Substitutions in a minibinder against a Mytilus C-type lectin domain-containing protein

The target is a C-type lectin domain-containing protein from Mytilus.

Target sequence, possibly a single domain of the protein: MTLAVLFGIFFLLSDVSSECQLGWQHYEKTCYWFSTTTLSWHSAASSCRSHGAELASVLTAAENAYLRYFAAAFGHSYWIGGDDEVVEGSWTWAGTDAPIDYNDWGPGEPGGARNENCLAIYHPINYHWVDADCKYPSFRYICEKPYPESGPGHGIGK

Starting binder sequence: NREIKRSEEKIKRLEQFIKFLYKKLEEEKSKKNYNPDDVEIVEDAIEAVEEELAEEEAKLARLKAQ

Backbone model:
Amino acid sequence: MTLAVLFGIFFLLSDVSSECQLGWQHYEKTCYWFSTTTLSWHSAASSCRSHGAELASVLTAAENAYLRYFAAAFGHSYWIGGDDEVVEGSWTWAGTDAPIDYNDWGPGEPGGARNENCLAIYHPINYHWVDADCKYPSFRYICEKPYPESGPGHGIGK
Amino acid sequence: NREIKRSEEKIKRLEQFIKFLYKKLEEEKSKKNYNPDDVEIVEDAIEAVEEELAEEEAKLARLKAQ
Repeated sequence: MTLAVLFGIFFLLSDVSSECQLGWQHYEKTCYWFSTTTLSWHSAASSCRSHGAELASVLTAAENAYLRYFAAAFGHSYWIGGDDEVVEGSWTWAGTDAPIDYNDWGPGEPGGARNENCLAIYHPINYHWVDADCKYPSFRYICEKPYPESGPGHGIGK
Repeated sequence: NREIKRSEEKIKRLEQFIKFLYKKLEEEKSKKNYNPDDVEIVEDAIEAVEEELAEEEAKLARLKAQ
């Protein structure tokens, strides 16, 4: 390995001590993890919770731009935390039960089928949002948790 | 004041992300067989982040005027 590569690796390790945990990506006040495996929506939600996280909520266009860019860079579809399982057509974020306000639905989405109640960033429509069958087992998923800040009083989520 | 500082920090992070996106846009457009879908994703991101930056700059101006 060249000296420059070793220096770059060391520099990255120095930053981990005060940042998101290894393998998680920092954006604003949030740490995101893009899974390398696929699950159904509910299994994905459980997996995120086992890491002290939730399926990602997307509250702003800039946040969506970040997630969409990296979903495309990795080349996969990803579950995120939206669902309308309780009331058809009433989409909420799983972690907070807050109504979804900002959206990036693909053309003709959500389709309105009662069996398509979970939200994904969907690569075949250029990584816009679709509603999909929550039991579909073959999307990756995005987890989020609050960025660890160094001081007290900053532990409020995003 | 804390809210002013938080807004200034957000502006810096948005500016850093915009700079990254413009670099990626140039890289995508310079490819021999560039993919319009990849360019669209970066262009959409730039538009969204620039709009949020403008909103945050307006918020900061209001905070400083109080």

Every structure and outcome here is a computer prediction, with nothing measured in a lab.

The first design makes the substitutions D44E+V49M in the binder's second helix. D44 forms a salt bridge with target R68, and V49 rests against target A62. This design scores far above the start and becomes the running best. E44 keeps the salt bridge, while M49 spans target Y27, A62 and Y66. The binder also shifts, moving its F17 from target Y27 to F70 and bringing its L21 against target Y69. Methionine's longer reach into an aromatic patch is a likely reason, though the two substitutions are not tested apart.

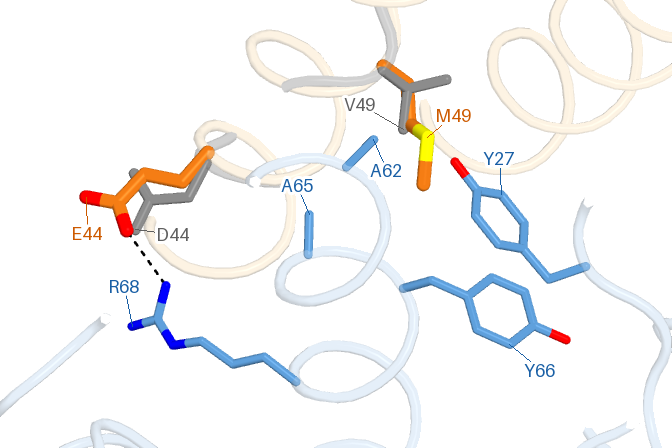
D44E+V49M near target Y27, A62, Y66 and R68, with the old binder laid onto the new pose, old side chains gray, new ones orange and target residues blue. Throughout, dashed lines are the polar contacts of just the one model drawn; the description keeps to bonds found in a majority of the models.

Next comes F20Y+M49T. F20 lies against target Y69, and M49 covers target Y27, A62 and Y66. Predicted binding is greatly reduced. Y20 stays on target Y69 and adds a hydrogen bond to it, but T49 makes no lasting contact. Threonine is probably too short and polar for the patch that methionine fills.

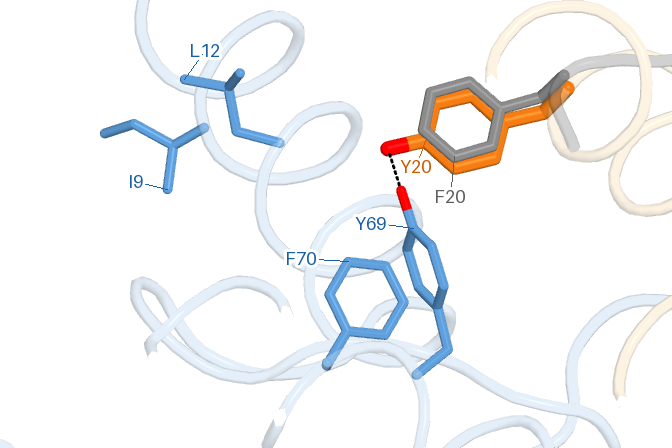
F20Y beside target Y69 and F70.

E28P+I41M changes the binder's own E28, which has no stable contact with the target, and I41, which sits among target Y69, A72, N126 and Y127. The design scores far below the running best. It cannot be placed reliably on the target, so its contacts are unknown. Proline lacks the backbone NH that a helix needs and may disrupt the first helix, even from outside the interface.

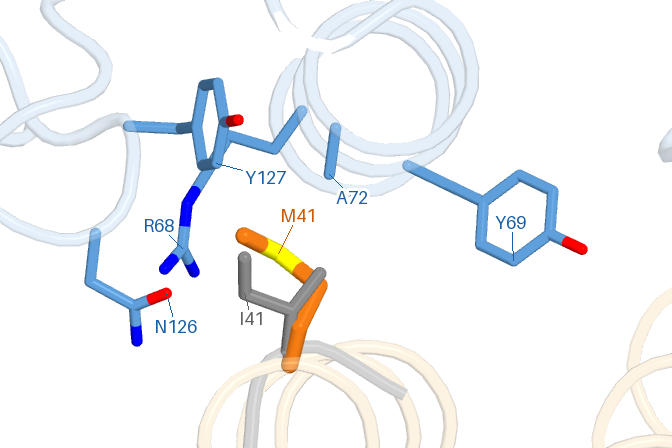
I41M among target R68, Y69, A72, N126 and Y127.

In I41L+V42I, the same I41 changes along with V42, which leans on target Y69. This design is predicted to bind better and becomes the running best. L41 keeps the isoleucine's partners and adds target R68, while I42 only grazes target Y69. Binder D37 gains a backbone hydrogen bond to target N126 as binder E40 loses its hydrogen bond to that residue. Leucine branches farther from the backbone than isoleucine and may fit this site better, although either substitution could contribute.

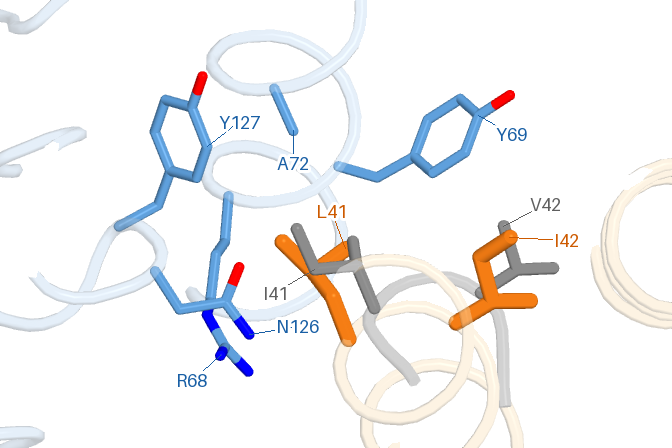
I41L+V42I with target R68, Y69, A72, N126 and Y127.

K10H+D37T alters both helices. K10 lies against target E28, and D37 contacts target N126 and makes the backbone hydrogen bond to it. Predicted binding is reduced. H10 still meets target E28, but binder R13 loses its salt bridge there. T37 only brushes target N126, and binder L41 loses touch with that residue. Loosening at either site could explain the drop.

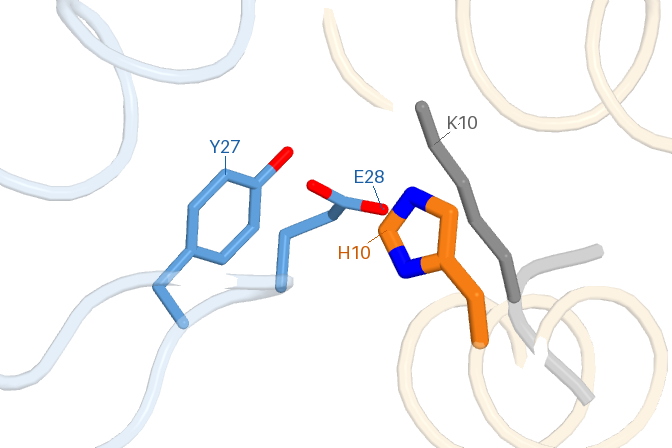
K10H next to target Y27 and E28.

L41E+E44L exchanges the leucine lodged among target R68, Y69, A72, N126 and Y127 with the glutamate paired to target R68. The design is predicted to bind far worse, and no dependable placement emerges. Composition is the same, so position matters: the exchange probably puts a charge in a largely nonpolar site while also removing a salt bridge.

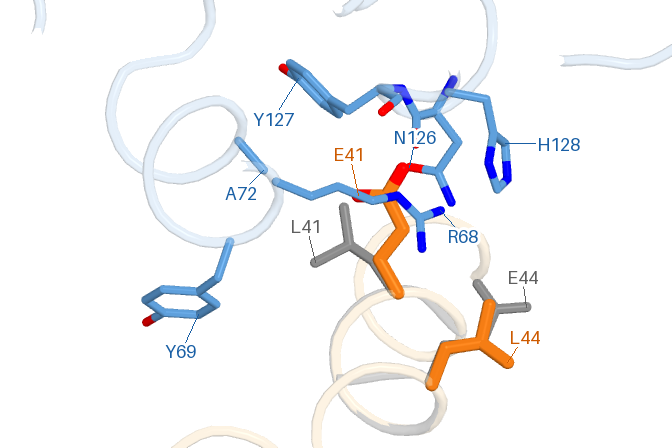
L41E+E44L laid onto the earlier design's pose, near target R68, Y69, A72 and Y127.

K10R+F17P+F20Y falls entirely within the first helix. K10 touches target E28, F17 sits against target Y66 and F70, and F20 meets target Y69. This design scores far below the running best, with its position on the target unresolved. Proline is the likeliest cause, since it both removes an aromatic ring and strains the helix, but its effect is not isolated.

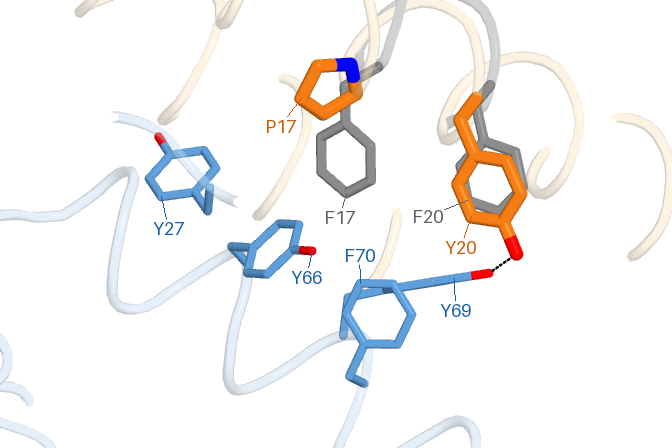
F17P+F20Y with target Y27, Y66, Y69 and F70.

In R6Q+M49W, the old R6 only skims target E149 and H154, whereas M49 nestles against target Y27, A62, A65 and Y66. Predicted binding is sharply reduced, and the modelled complex is too uncertain to show contacts. The rigid double ring of tryptophan may be too bulky for a space that suits a flexible methionine.

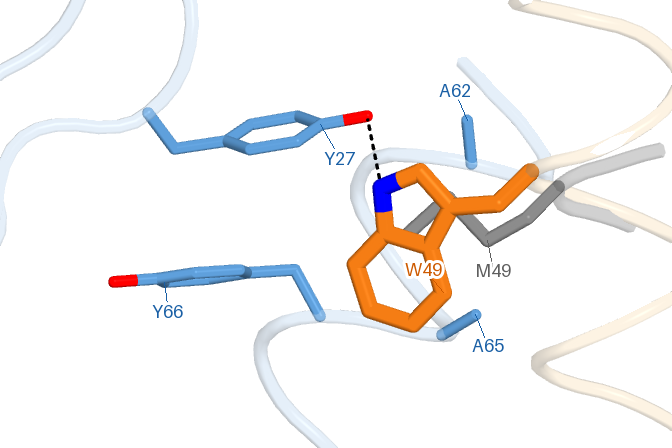
M49W against target Y27, A62, A65 and Y66.

The design R13H+E40Q+L41H replaces R13, which forms a salt bridge with target E28, and E40, which lightly touches target N126. It also replaces L41 in its site between target Y69 and Y127. It is predicted to bind much worse and finds no clear placement. Mostly uncharged histidine probably stands in poorly for arginine's charge, and its polar ring may also be a poor match for the leucine site.

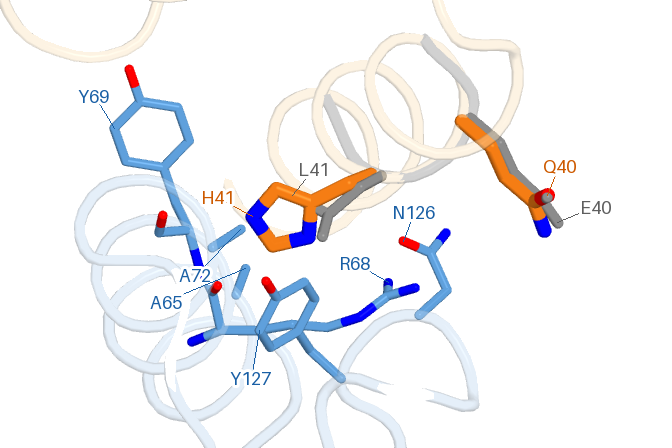
E40Q+L41H laid onto the earlier design's pose, near target R68, Y69, N126 and Y127.

Y34S+D38R+A45V changes loop residue Y34 and helix residue D38, neither in regular contact with the target, and A45, which just reaches target A65. Predicted binding is improved, and all three substitutions pass into the running best. V45 presses against target A65 and Y69, R38 grazes target Y69, A72 and A73, and S34 stays off the interface. Binder D37 keeps only its backbone hydrogen bond to target N126, and binder A48 leaves target A61. Valine plausibly fills a gap left by alanine, though the other substitutions may share the credit.

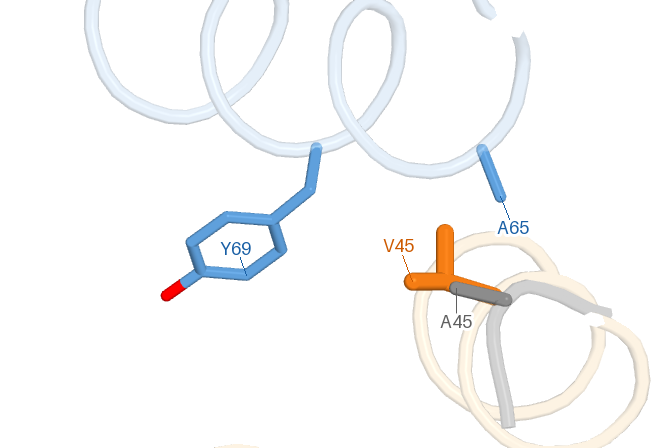
A45V beside target A65 and Y69.

K10H+D37H revisits K10, against target E28, and D37, with its backbone hydrogen bond to target N126. The design scores about level with the running best and is not kept. H37 preserves the bond, as may be expected of one made through the backbone. H10 touches target Y27 and E28, binder R13 trades its salt bridge for contact with target H26, and binder F17 adds target Y69. Binder E52 comes near the like charge of target E28. These gains and losses may roughly cancel.

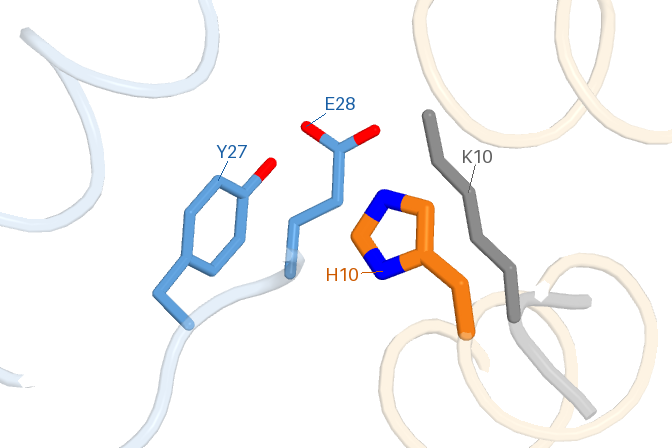
K10H with target Y27 and E28.

R38K+L41M replaces R38, lightly touching target Y69, A72 and A73, and L41, set among target R68, Y69, A72, N126 and Y127. Predicted binding is essentially unchanged, so the running best stands. K38 brushes target N126, and M41 holds target R68, Y69 and A72 but not the other two. A flexible nonpolar chain seems acceptable here, which points to proline as the likelier problem in E28P+I41M.

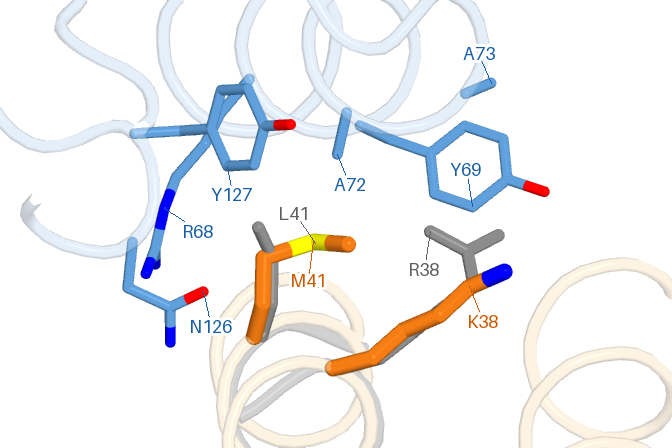
R38K+L41M near target R68, Y69, A72, A73 and N126.

In K10Y+K24F+L41E, the outgoing K10 contacts target E28, K24 skims target Y69, and L41 occupies its usual site. The design scores far below the running best and yields no trustworthy complex. Both designs carrying L41E fare alike, consistent with a cost for burying a carboxylate, although neither tests it alone.

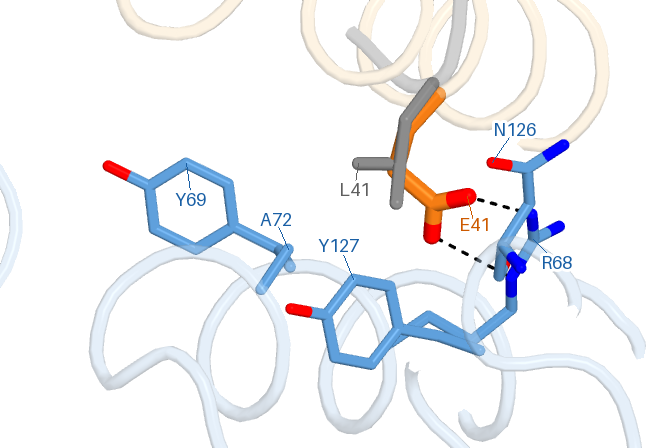
L41E among target R68, Y69, A72, N126 and Y127.

F17Y+L41I adds a hydroxyl to the ring that meets target Y66 and F70, and restores isoleucine at the site between target Y69 and Y127. Predicted binding is greatly reduced, leaving no reliable contacts to inspect. Earlier designs dock with I41, so suspicion falls more on Y17, whose hydroxyl may lack room or a polar partner.

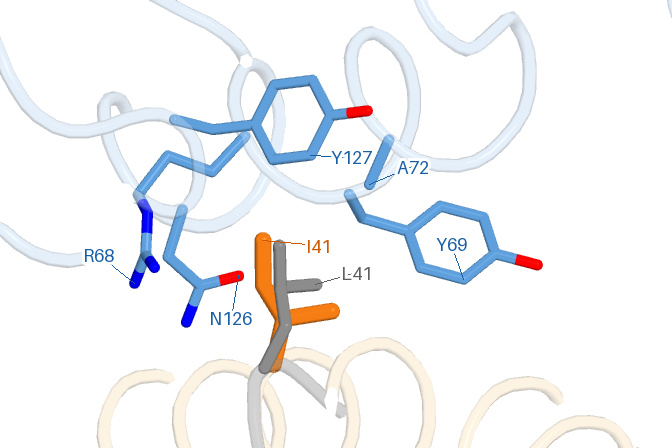
L41I surrounded by target R68, Y69, A72, N126 and Y127.

R38Y+E44D changes the arginine that grazes target Y69, A72 and A73 and shortens the acid paired with target R68. The design is predicted to bind about as well as the running best, which stays in place. Y38 rests on target A72, and D44 keeps the salt bridge. Either acid appears to serve, suggesting that M49 matters more in the first design's gain.

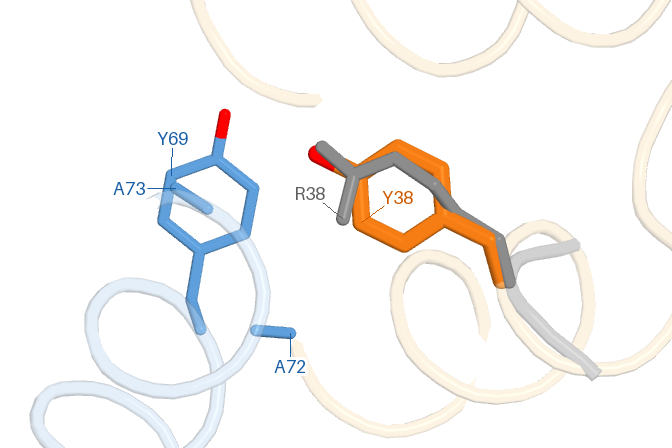
R38Y beside target Y69, A72 and A73.

F17L+R38A+V45I acts on F17, against target Y66 and F70, on the lightly engaged R38, and on V45, against target A65 and Y69. It scores far below the running best. The binder shifts: L17 touches target A62 instead, A38 has no stable partner, and I45 meets target A65, R68 and Y69. Other contacts form, including binder F20 with target F70, but binder K10, D37 and L41 lose their links to target E28, N126 and R68, respectively. Losing the ring at 17 or crowding position 45 could drive this rearrangement.

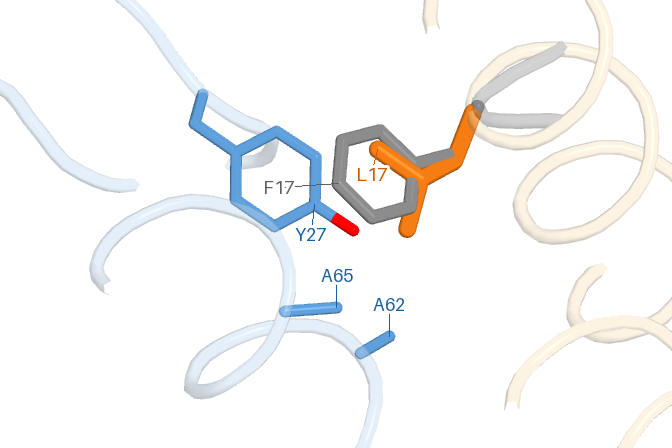
F17L near target Y27, A62 and A65, with the old binder laid onto the new pose.

With R13Y+I42V, the residues replaced are R13, salt-bridged to target E28, and I42, in slight contact with target Y69. Predicted binding is about unchanged, and neither substitution is carried forward. Y13 lies against target Y27, while V42 still only grazes target Y69. The salt bridge seems replaceable, perhaps because aromatic contact compensates.

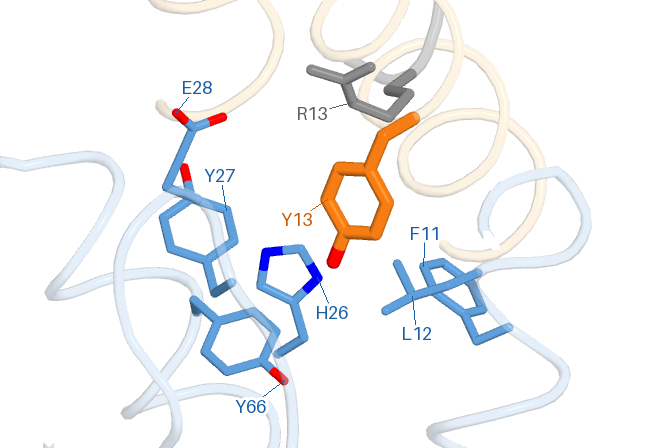
R13Y with target H26, Y27, E28 and Y66.

L21T+D37T puts threonine in place of L21, which leans on target Y69, and D37, which has the backbone hydrogen bond to target N126. The design is predicted to bind far worse. Yet T21 still meets target Y69, and T37 keeps the bond and adds contact with target N126. Binder L41 loses target Y69 as binder F17 gains it. Poorer nonpolar cover of that tyrosine may contribute, but the contacts do not explain so large a drop.

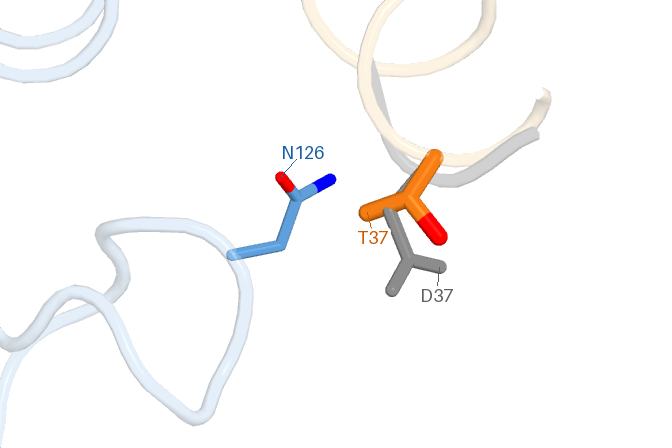
D37T next to target N126.

F17Y+D37E+V45I enlarges three residues: F17 on target Y66 and F70, D37 at target N126, and V45 on target A65 and Y69. Predicted binding is strongly reduced, and the binder's placement is uncertain. F17Y and V45I each appear in another design with a large loss, so a misplaced hydroxyl, crowding, or both are plausible causes.

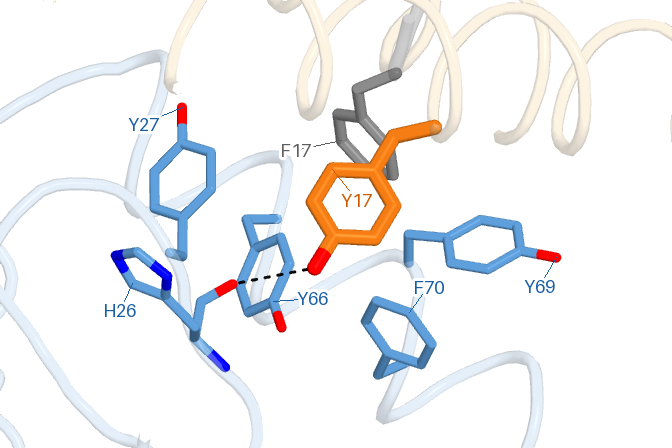
F17Y among target Y27, Y66, Y69 and F70.

The best design overall is the one formed by adding Y34S+D38R+A45V. It carries Y34S+D38R+I41L+V42I+D44E+A45V+V49M in all, has a confidently modelled interface, and is predicted to bind far better than the start.

Final binder sequence: NREIKRSEEKIKRLEQFIKFLYKKLEEEKSKKNSNPDRVELIEEVIEAMEEELAEEEAKLARLKAQ

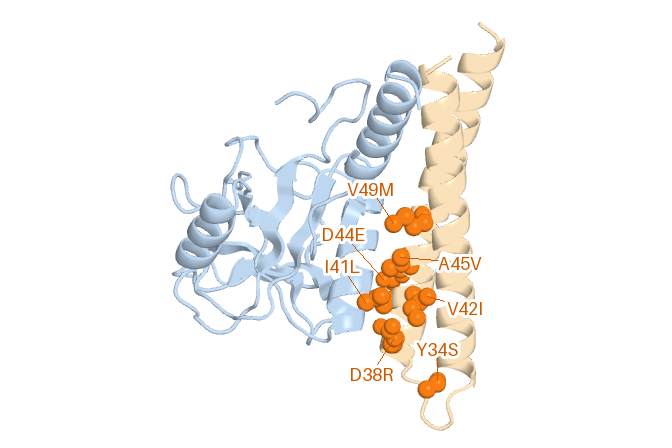
The whole final complex, with the target pale blue, the binder pale orange and side chains that differ from the start as orange spheres.

The predictions favor a binder that covers the target's helical face of alanines and aromatic rings with well-sized nonpolar side chains. On the binder's second helix, that means methionine at 49 for target Y27, A62, A65 and Y66, valine at 45 for target A65 and Y69, and leucine at 41, with methionine tolerated, beside target R68, Y69 and A72. On the first helix, they favor phenylalanine at 17 against target Y66 and F70, with binder F20 and L21 covering target Y69.

Around this core, the favored designs keep an acid at binder position 44 for target R68 and a backbone hydrogen bond from position 37 to target N126. Binder positions 10, 13, 38 and 42 accept some variety. The predictions disfavor proline in the first helix, glutamate or histidine at 41, threonine or tryptophan at 49, and replacement of F17, and they give reason for caution over threonine at 21 or 37, tyrosine at 20 and isoleucine at 45. Because every design combines substitutions, each of these single-position preferences remains an inference.